The target was an excisionase family protein from Enterobacterales.

Target sequence: MVDLTVVDLPSMIQLQANEWVTKAILSSITGFSFEKIRSYRQRGWRQGKEWLLVSPTGTPSKTSEALYNVTAINLWFANQATKQPAV

Starting binder sequence: SNYGYKPLILTNKQTDEILDLAEKEVIRYQRAGRFYSRMTVYVTYKGERYEVRLRYDKEQDSFSLRIINEKGEVVEIEDYEFDNVDYSKIKENQ

Computed backbone of the complex, before any changes:
């Protein structure tokens, strides 16, 4: 006699989060204030790599929205592992 | 409510160029110790004078500005930060 039990396995559909996020989302992800994000953008991050401007027209201007690349930002930080001050 | 302003219509190129000129003036004021949370700079673009009013809202940690031409026509720009301005040097107005 065979007893069949239905096992409900949760279906894990992972939508890859957008690699490019708004400043507000980046702040939530990193815990950085807008001031800290501004400082990294001005002094370290590269336009076209860690952040860029976007427009629905496909041709952004200076007032266009900025998007931030979470993966590139994480790599930018990871590169500092080799640049720690001497003990 | 205020119904009295007329919109200033600028192309993206005109806006970008005026903002570049405004950035140079803001940097000059910053170097002179005059970088305030509400301030105004004046620029001349293609023979016309523009007033650029800057405002920092500390509670929202946000920046906005207005560009005003000689006729008093206005465009508002929200959430804009100059790339080469050091905002850590901003002072509160008295």
């Amino acid at each position: 006699m065979v007893d069949l039990t239905v096992v409900d396995l949760p279906s894990m559909i992972q939508l890859q989060a957008n690699e490019w996020v708004t400043k507000a989302i980046l702040s939530s992800i990193t815990g950085f204030s807008f001031e800290k994000i501004r400082s990294y953008r001005q002094r370290g991050w590269r336009q076209g790599k860690e952040w860029l401007l976007v427009s629905p027209t496909g041709t952004p201007s200076k007032t266009s929205e900025a998007l931030y690349n979470v993966t590139a930002i994480n790599l930018w930080f990871a590169n500092q592992a080799t640049k720690q001050p001497a003990v | 409510s205020n119904y009295g302003y007329k919109p200033l219509i600028l192309t993206n190129k005109q806006t970008d160029e005026i903002l570049d000129l405004a950035e140079k003036e803001v940097i000059r004021y910053q170097r002179a110790g005059r970088f305030y949370s509400r301030m105004t700079v004046y620029v001349t673009y293609k023979g016309e004078r523009y007033e650029v009013r800057l405002r920092y809202d500390k509670e929202q940690d946000s920046f906005s500005l207005r560009i005003i031409n000689e006729k008093g026509e206005v465009v508002e720009i929200e959430d804009y930060e100059f790339d080469n301005v050091d905002y850590s040097k901003i002072k509160e107005n008295q």

All the structures and outcomes here were computed, and none was measured by experiment.

## Trial 1: Position 16

Consider D to G at position 16, in the binder's first helix. The aspartate rested against target S61 and K62 and hydrogen-bonded to the K62 backbone. Relative to the start, our running best, predicted affinity was sharply lowered. The variant had no reliable placement on the target. Glycine removes the side chain and tends to loosen helices, and either effect could have mattered.

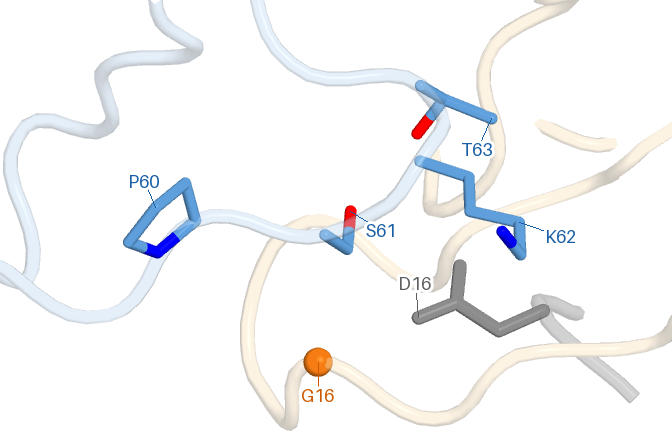
Here is D to G at position 16, overlaid on the earlier design's pose, with the old side chain gray, the new residue orange and target P60, S61, K62 and T63 blue. The close-ups each come from a single predicted structure, whose polar contacts are dashed; the description keeps to bonds found in a majority of the models.

## Trial 2: Position 16

Next came D to Y at position 16, replacing the same aspartate beside target S61 and K62. The prediction was a much worse binder. No convincing complex emerged, perhaps because a bulky ring could not reproduce the aspartate's hydrogen bond to the target loop.

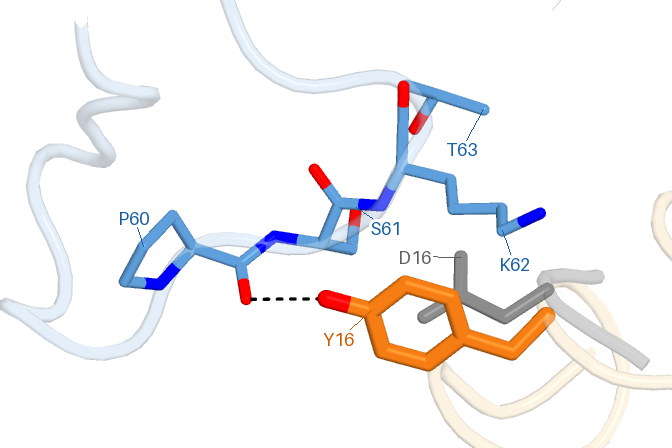
D to Y at position 16 is shown with target P60, S61, K62 and T63.

## Trial 3: Position 80

This swap was Y to Q at position 80, in a binder loop, where the tyrosine lay against target K62 and T63. The computed change in binding was a large decrease. How the variant would dock was uncertain, but glutamine plausibly lacked the broad surface that the ring had offered those residues.

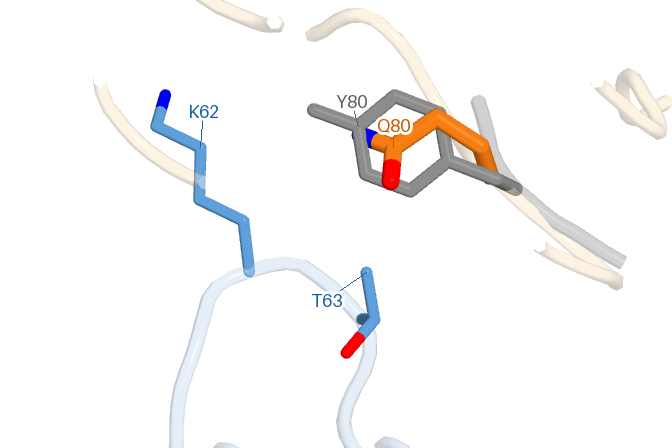
Y to Q at position 80 appears beside target K62 and T63.

## Trial 4: Positions 16 and 80

Two swaps came together, D to E at position 16 and Y to G at position 80. The old residues both touched target K62, with D16 also meeting target S61 and Y80 meeting target T63. Following these swaps, the binder was expected to hold far less tightly. It had no dependable pose. Glutamate kept the charge but added length, while glycine removed the ring, and we could not separate their effects.

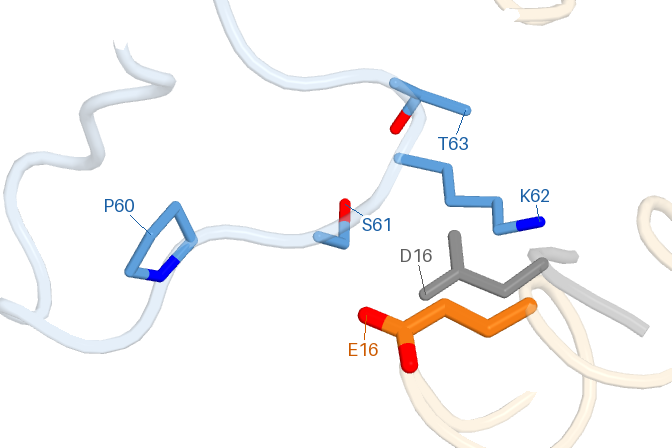
D to E at position 16 is drawn with target P60, S61, K62 and T63.

## Trial 5: Positions 19 and 87

Here we had L to N at position 19 and Y to W at position 87. The helical leucine only grazed target T63, and the loop tyrosine leaned on target R38. For this variant, predicted binding deteriorated greatly. Its contacts could not be assigned with confidence. Asparagine may have weakened the helix, or the larger ring may have fitted poorly.

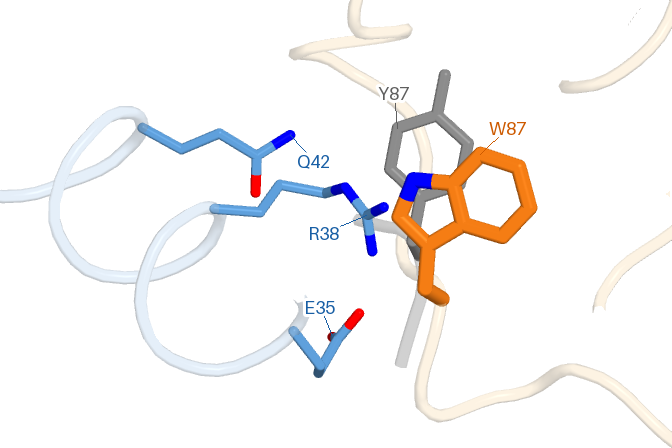
Y to W at position 87 is shown with target E35, R38 and Q42.

## Trial 6: Position 16

Now consider D to W at position 16, which put the largest side chain where aspartate had met target S61 and K62. Modelled affinity fell below that of the running best. Again the placement was unresolved, and again the likely loss was a small hydrogen-bond acceptor suited to the target backbone.

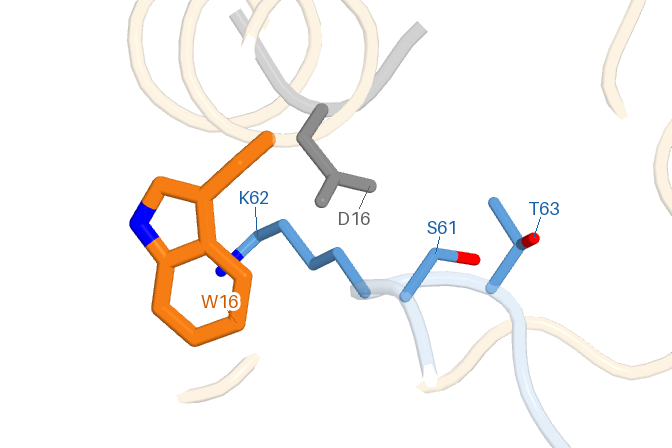
D to W at position 16 appears with target S61, K62 and T63.

## Trial 7: Position 59

The swap E to K at position 59 reversed the charge of a binder loop residue with no lasting target contact. It was predicted to be roughly neutral. The lysine found no steady partner either, which probably explains the indifference. The starting design remained the running best.

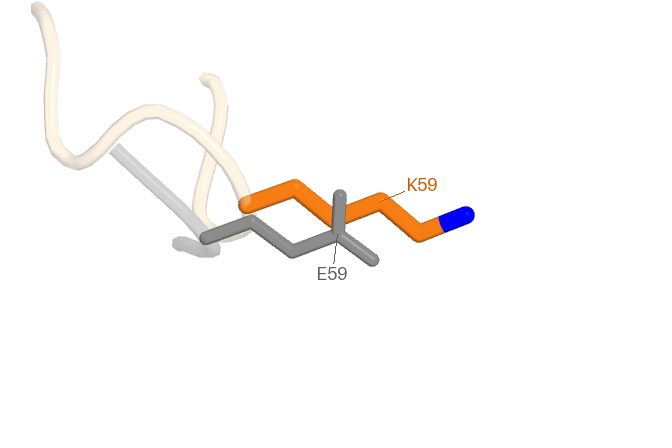
E to K at position 59 is shown, with no target residue near enough to draw.

## Trial 8: Positions 80 and 87

This trial combined Y to D at position 80 with Y to Q at position 87. The first ring had contacted target K62 and T63, and the second target R38. The calculated change in binding was a steep decrease. No trustworthy pose was found. Losing aromatic surface against long lysine and arginine side chains was a plausible cause, though each swap's share was unknown.

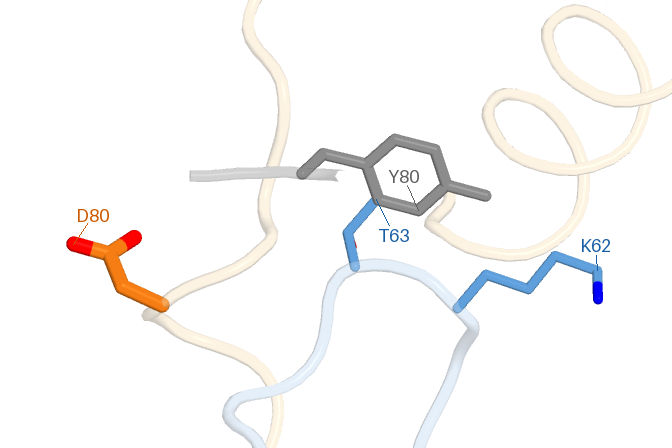
Y to D at position 80 is overlaid on the earlier design's pose, beside target K62 and T63.

## Trial 9: Positions 59 and 83

The swap E to K at position 59 returned, alongside D to E at position 83. Binder E59 had no steady partner, while D83, also in a loop, formed a salt bridge with target R41 and a backbone hydrogen bond to target Q42. Following these swaps, the binder was predicted to bind more tightly.

E83 kept both interactions and also reached target W51, although binder D79 lost its salt bridge to target K23. K59 still made no lasting contact and had been neutral alone, so glutamate's extra methylene was the likelier source of the gain. Both swaps were carried forward in the new running best.

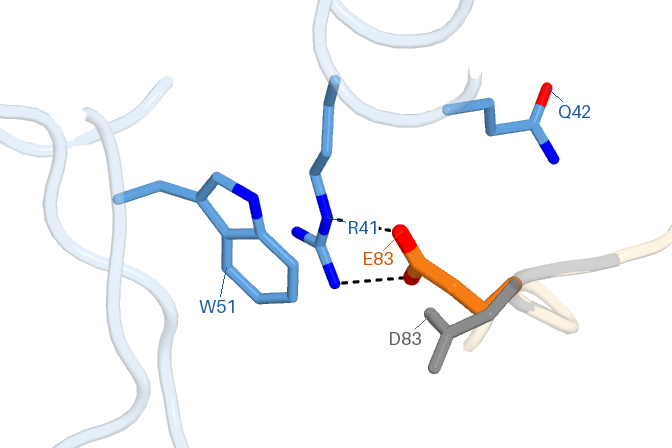
D to E at position 83 is drawn with target R41, Q42 and W51.

## Trial 10: Position 16

On this new background, D to W at position 16 again replaced the aspartate touching target S61 and K62. The computed verdict was a far worse binder. With no credible docking, it seemed that the added contact at position 83 could not make up for losing D16.

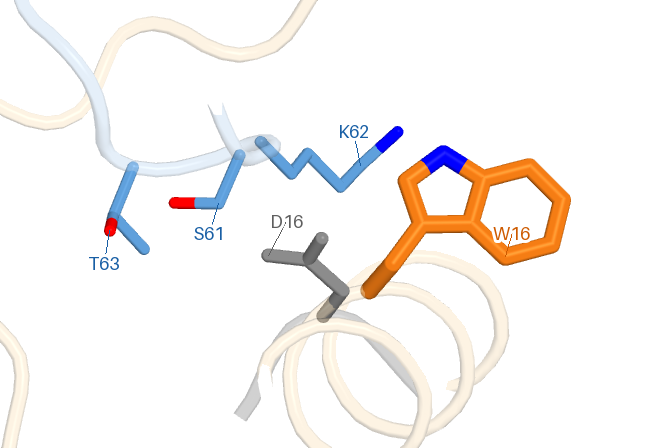
D to W at position 16 is shown beside target S61, K62 and T63.

## Trial 11: Position 81

Next was E to K at position 81, where the loop glutamate lay against target R38 and formed a salt bridge with it. The predicted change in binding was a decrease. The lysine sat near target K23 and R41, suggesting repulsion between positive charges. Elsewhere, binder Q60 gained a backbone hydrogen bond to target K23, and binder D61 met target F34 while approaching the like-charged E35.

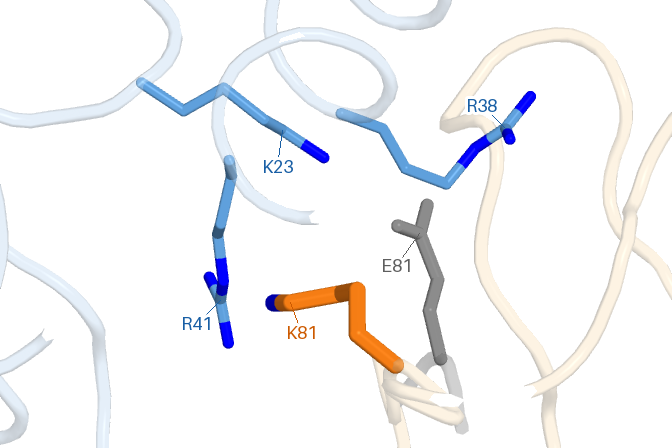
E to K at position 81 appears with target K23, R38 and R41.

## Trial 12: Position 83

The swap E to W at position 83 replaced the glutamate that engaged target R41, Q42 and W51. For this variant, modelled binding deteriorated. Tryptophan touched R41 and W51 and kept the backbone bond to Q42, but could not form the salt bridge. Binder E81 also lost its hold on target R38. Those lost charge pairs probably outweighed the new contacts made by binder Q60 and D61.

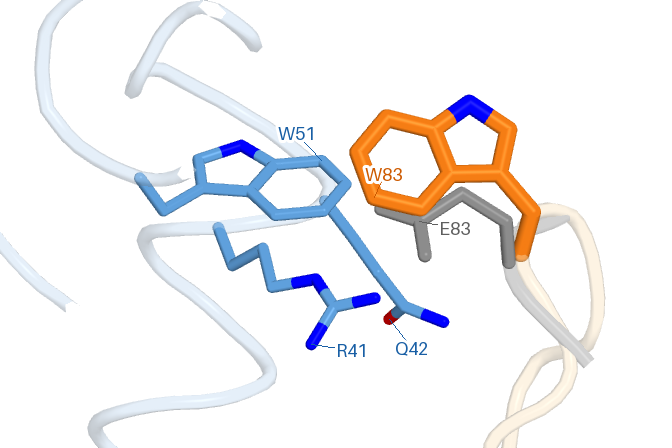
E to W at position 83 is shown with target R41, Q42 and W51.

## Trial 13: Position 12

Consider N to D at position 12, in the first helix, where asparagine rested on target S61. Relative to the running best, predicted affinity was raised.

Aspartate kept that contact. Binder Q60 gained a backbone hydrogen bond to target K23, binder D61 settled against target F34 and E35, and binder Y80 lost touch with target T63. The added negative charge may have suited this largely basic site, but the local contacts did not explain the gain. This variant became the running best.

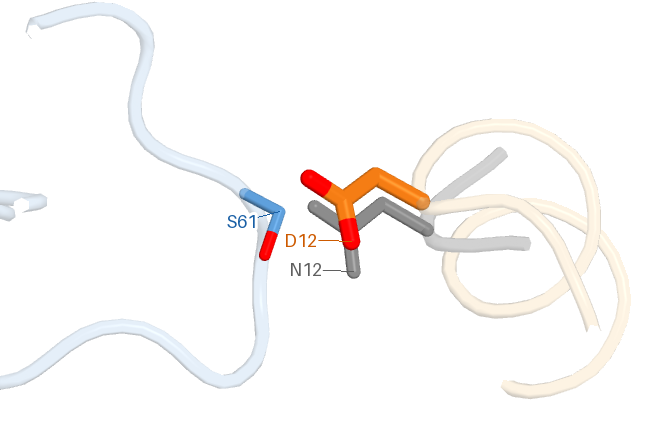
N to D at position 12 is drawn beside target S61.

## Trial 14: Positions 16 and 61

Here D to H at position 16 came with D to N at position 61. Binder D16 contacted target S61 and K62. D61, on the binder's third strand, touched target F34 and E35 and formed a salt bridge with target R38. The pair was predicted to make a much worse binder. No reliable arrangement emerged. Each swap removed a negative charge beside a basic target residue, so either might have been responsible.

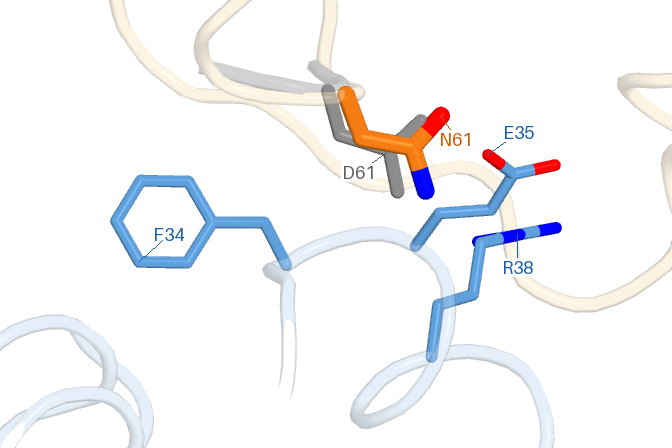
D to N at position 61 appears with target F34, E35 and R38.

## Trial 15: Positions 59 and 82

These loop swaps were K to R at position 59 and F to V at position 82. The lysine just brushed target F34, and the phenylalanine's backbone hydrogen-bonded to target Q42. Computed binding showed a large decrease.

Both contacts survived, but binder E83 and V85 lost their backbone bonds to Q42, and E83 left target W51. New contacts from binder L19 and E23 to target K62 apparently did not compensate. Valine may have reshaped the loop, although neither swap was tested alone.

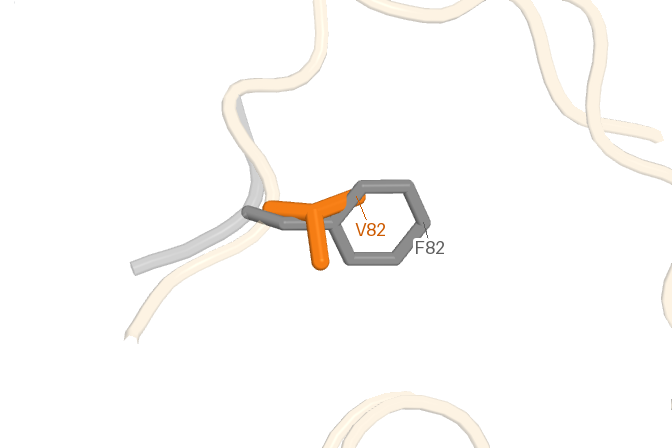
F to V at position 82 is shown, with no target residue close enough to include.

## Trial 16: Position 21

The swap L to D at position 21 changed a first-helix residue with no steady target contact. Following it, the binder was expected to bind far less tightly. Aspartate made no lasting contact either. Binder Q60 lost its bond to target K23, while binder D61 gained one to the backbone of target E35 and binder Y80 regained target T63. These shifts hardly explained the drop, and the charge may instead have disturbed the binder's own fold.

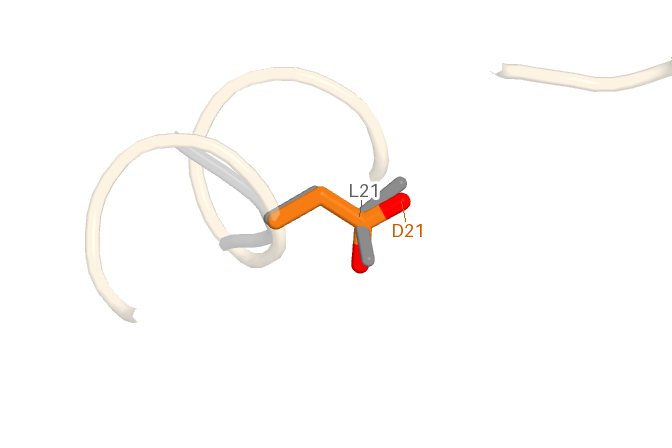
L to D at position 21 appears without any target residue in drawing range.

## Trial 17: Position 54

The swap L to I at position 54 fell on the binder's second strand, where leucine had no persistent target contact. For this variant, predicted binding was essentially unchanged. Isoleucine likewise found no partner and probably filled a similar hydrophobic role. The running best stayed as it was.

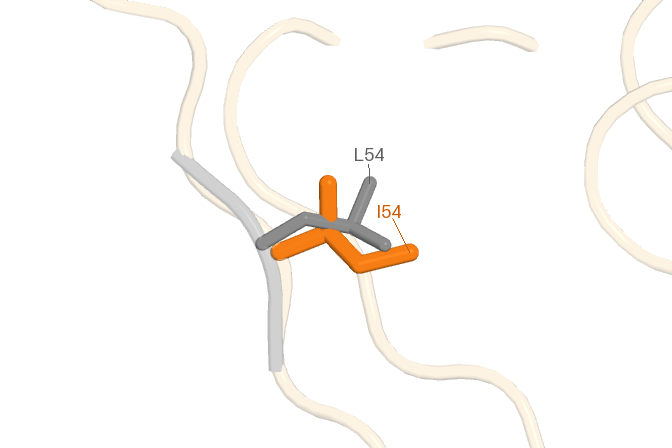
L to I at position 54 is shown, with no target residue near enough to draw.

## What the predictions favored

The best design carried N to D at position 12, E to K at position 59 and D to E at position 83. It was predicted to be a far better binder than the start, with a confidently modelled interface.

Final binder sequence: SNYGYKPLILTDKQTDEILDLAEKEVIRYQRAGRFYSRMTVYVTYKGERYEVRLRYDKKQDSFSLRIINEKGEVVEIEDYEFENVDYSKIKENQ

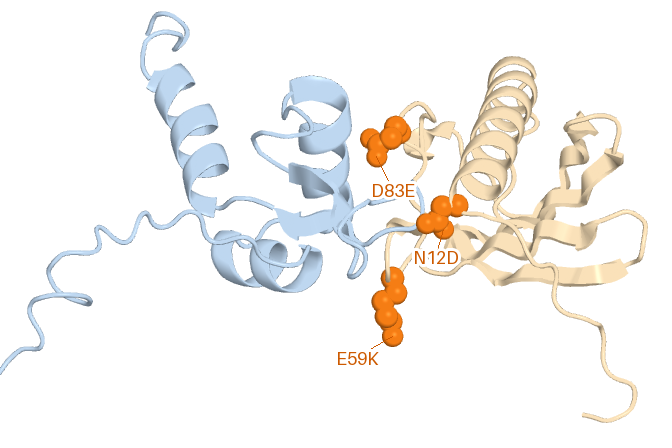
The whole final complex is shown with the target pale blue, the binder pale orange and the side chains that differ from the start as orange spheres.

So what did this target want? The predictions favored an acidic binder face supported by aromatic rings. At the target's S61 to T63 loop, that meant aspartates at binder positions 12 and 16 and tyrosine at 80, with binder D20 pairing with target K62 and binder I77 touching target T63. Around target R38, the best design kept its own D61 and Y87, though neither was changed alone. Glutamate was favored at 81, near target K23 and R41, and at 83, where it reached target R41 and W51. The backbone of binder residues 82, 83 and 85 held target Q42.

The predictions argued against replacing binder D16, removing the ring at 80, putting a positive charge at 81 or trading the charge at 83 for bulk. They also favored keeping L21, and more tentatively F82, hydrophobic residues that may hold the binder in shape.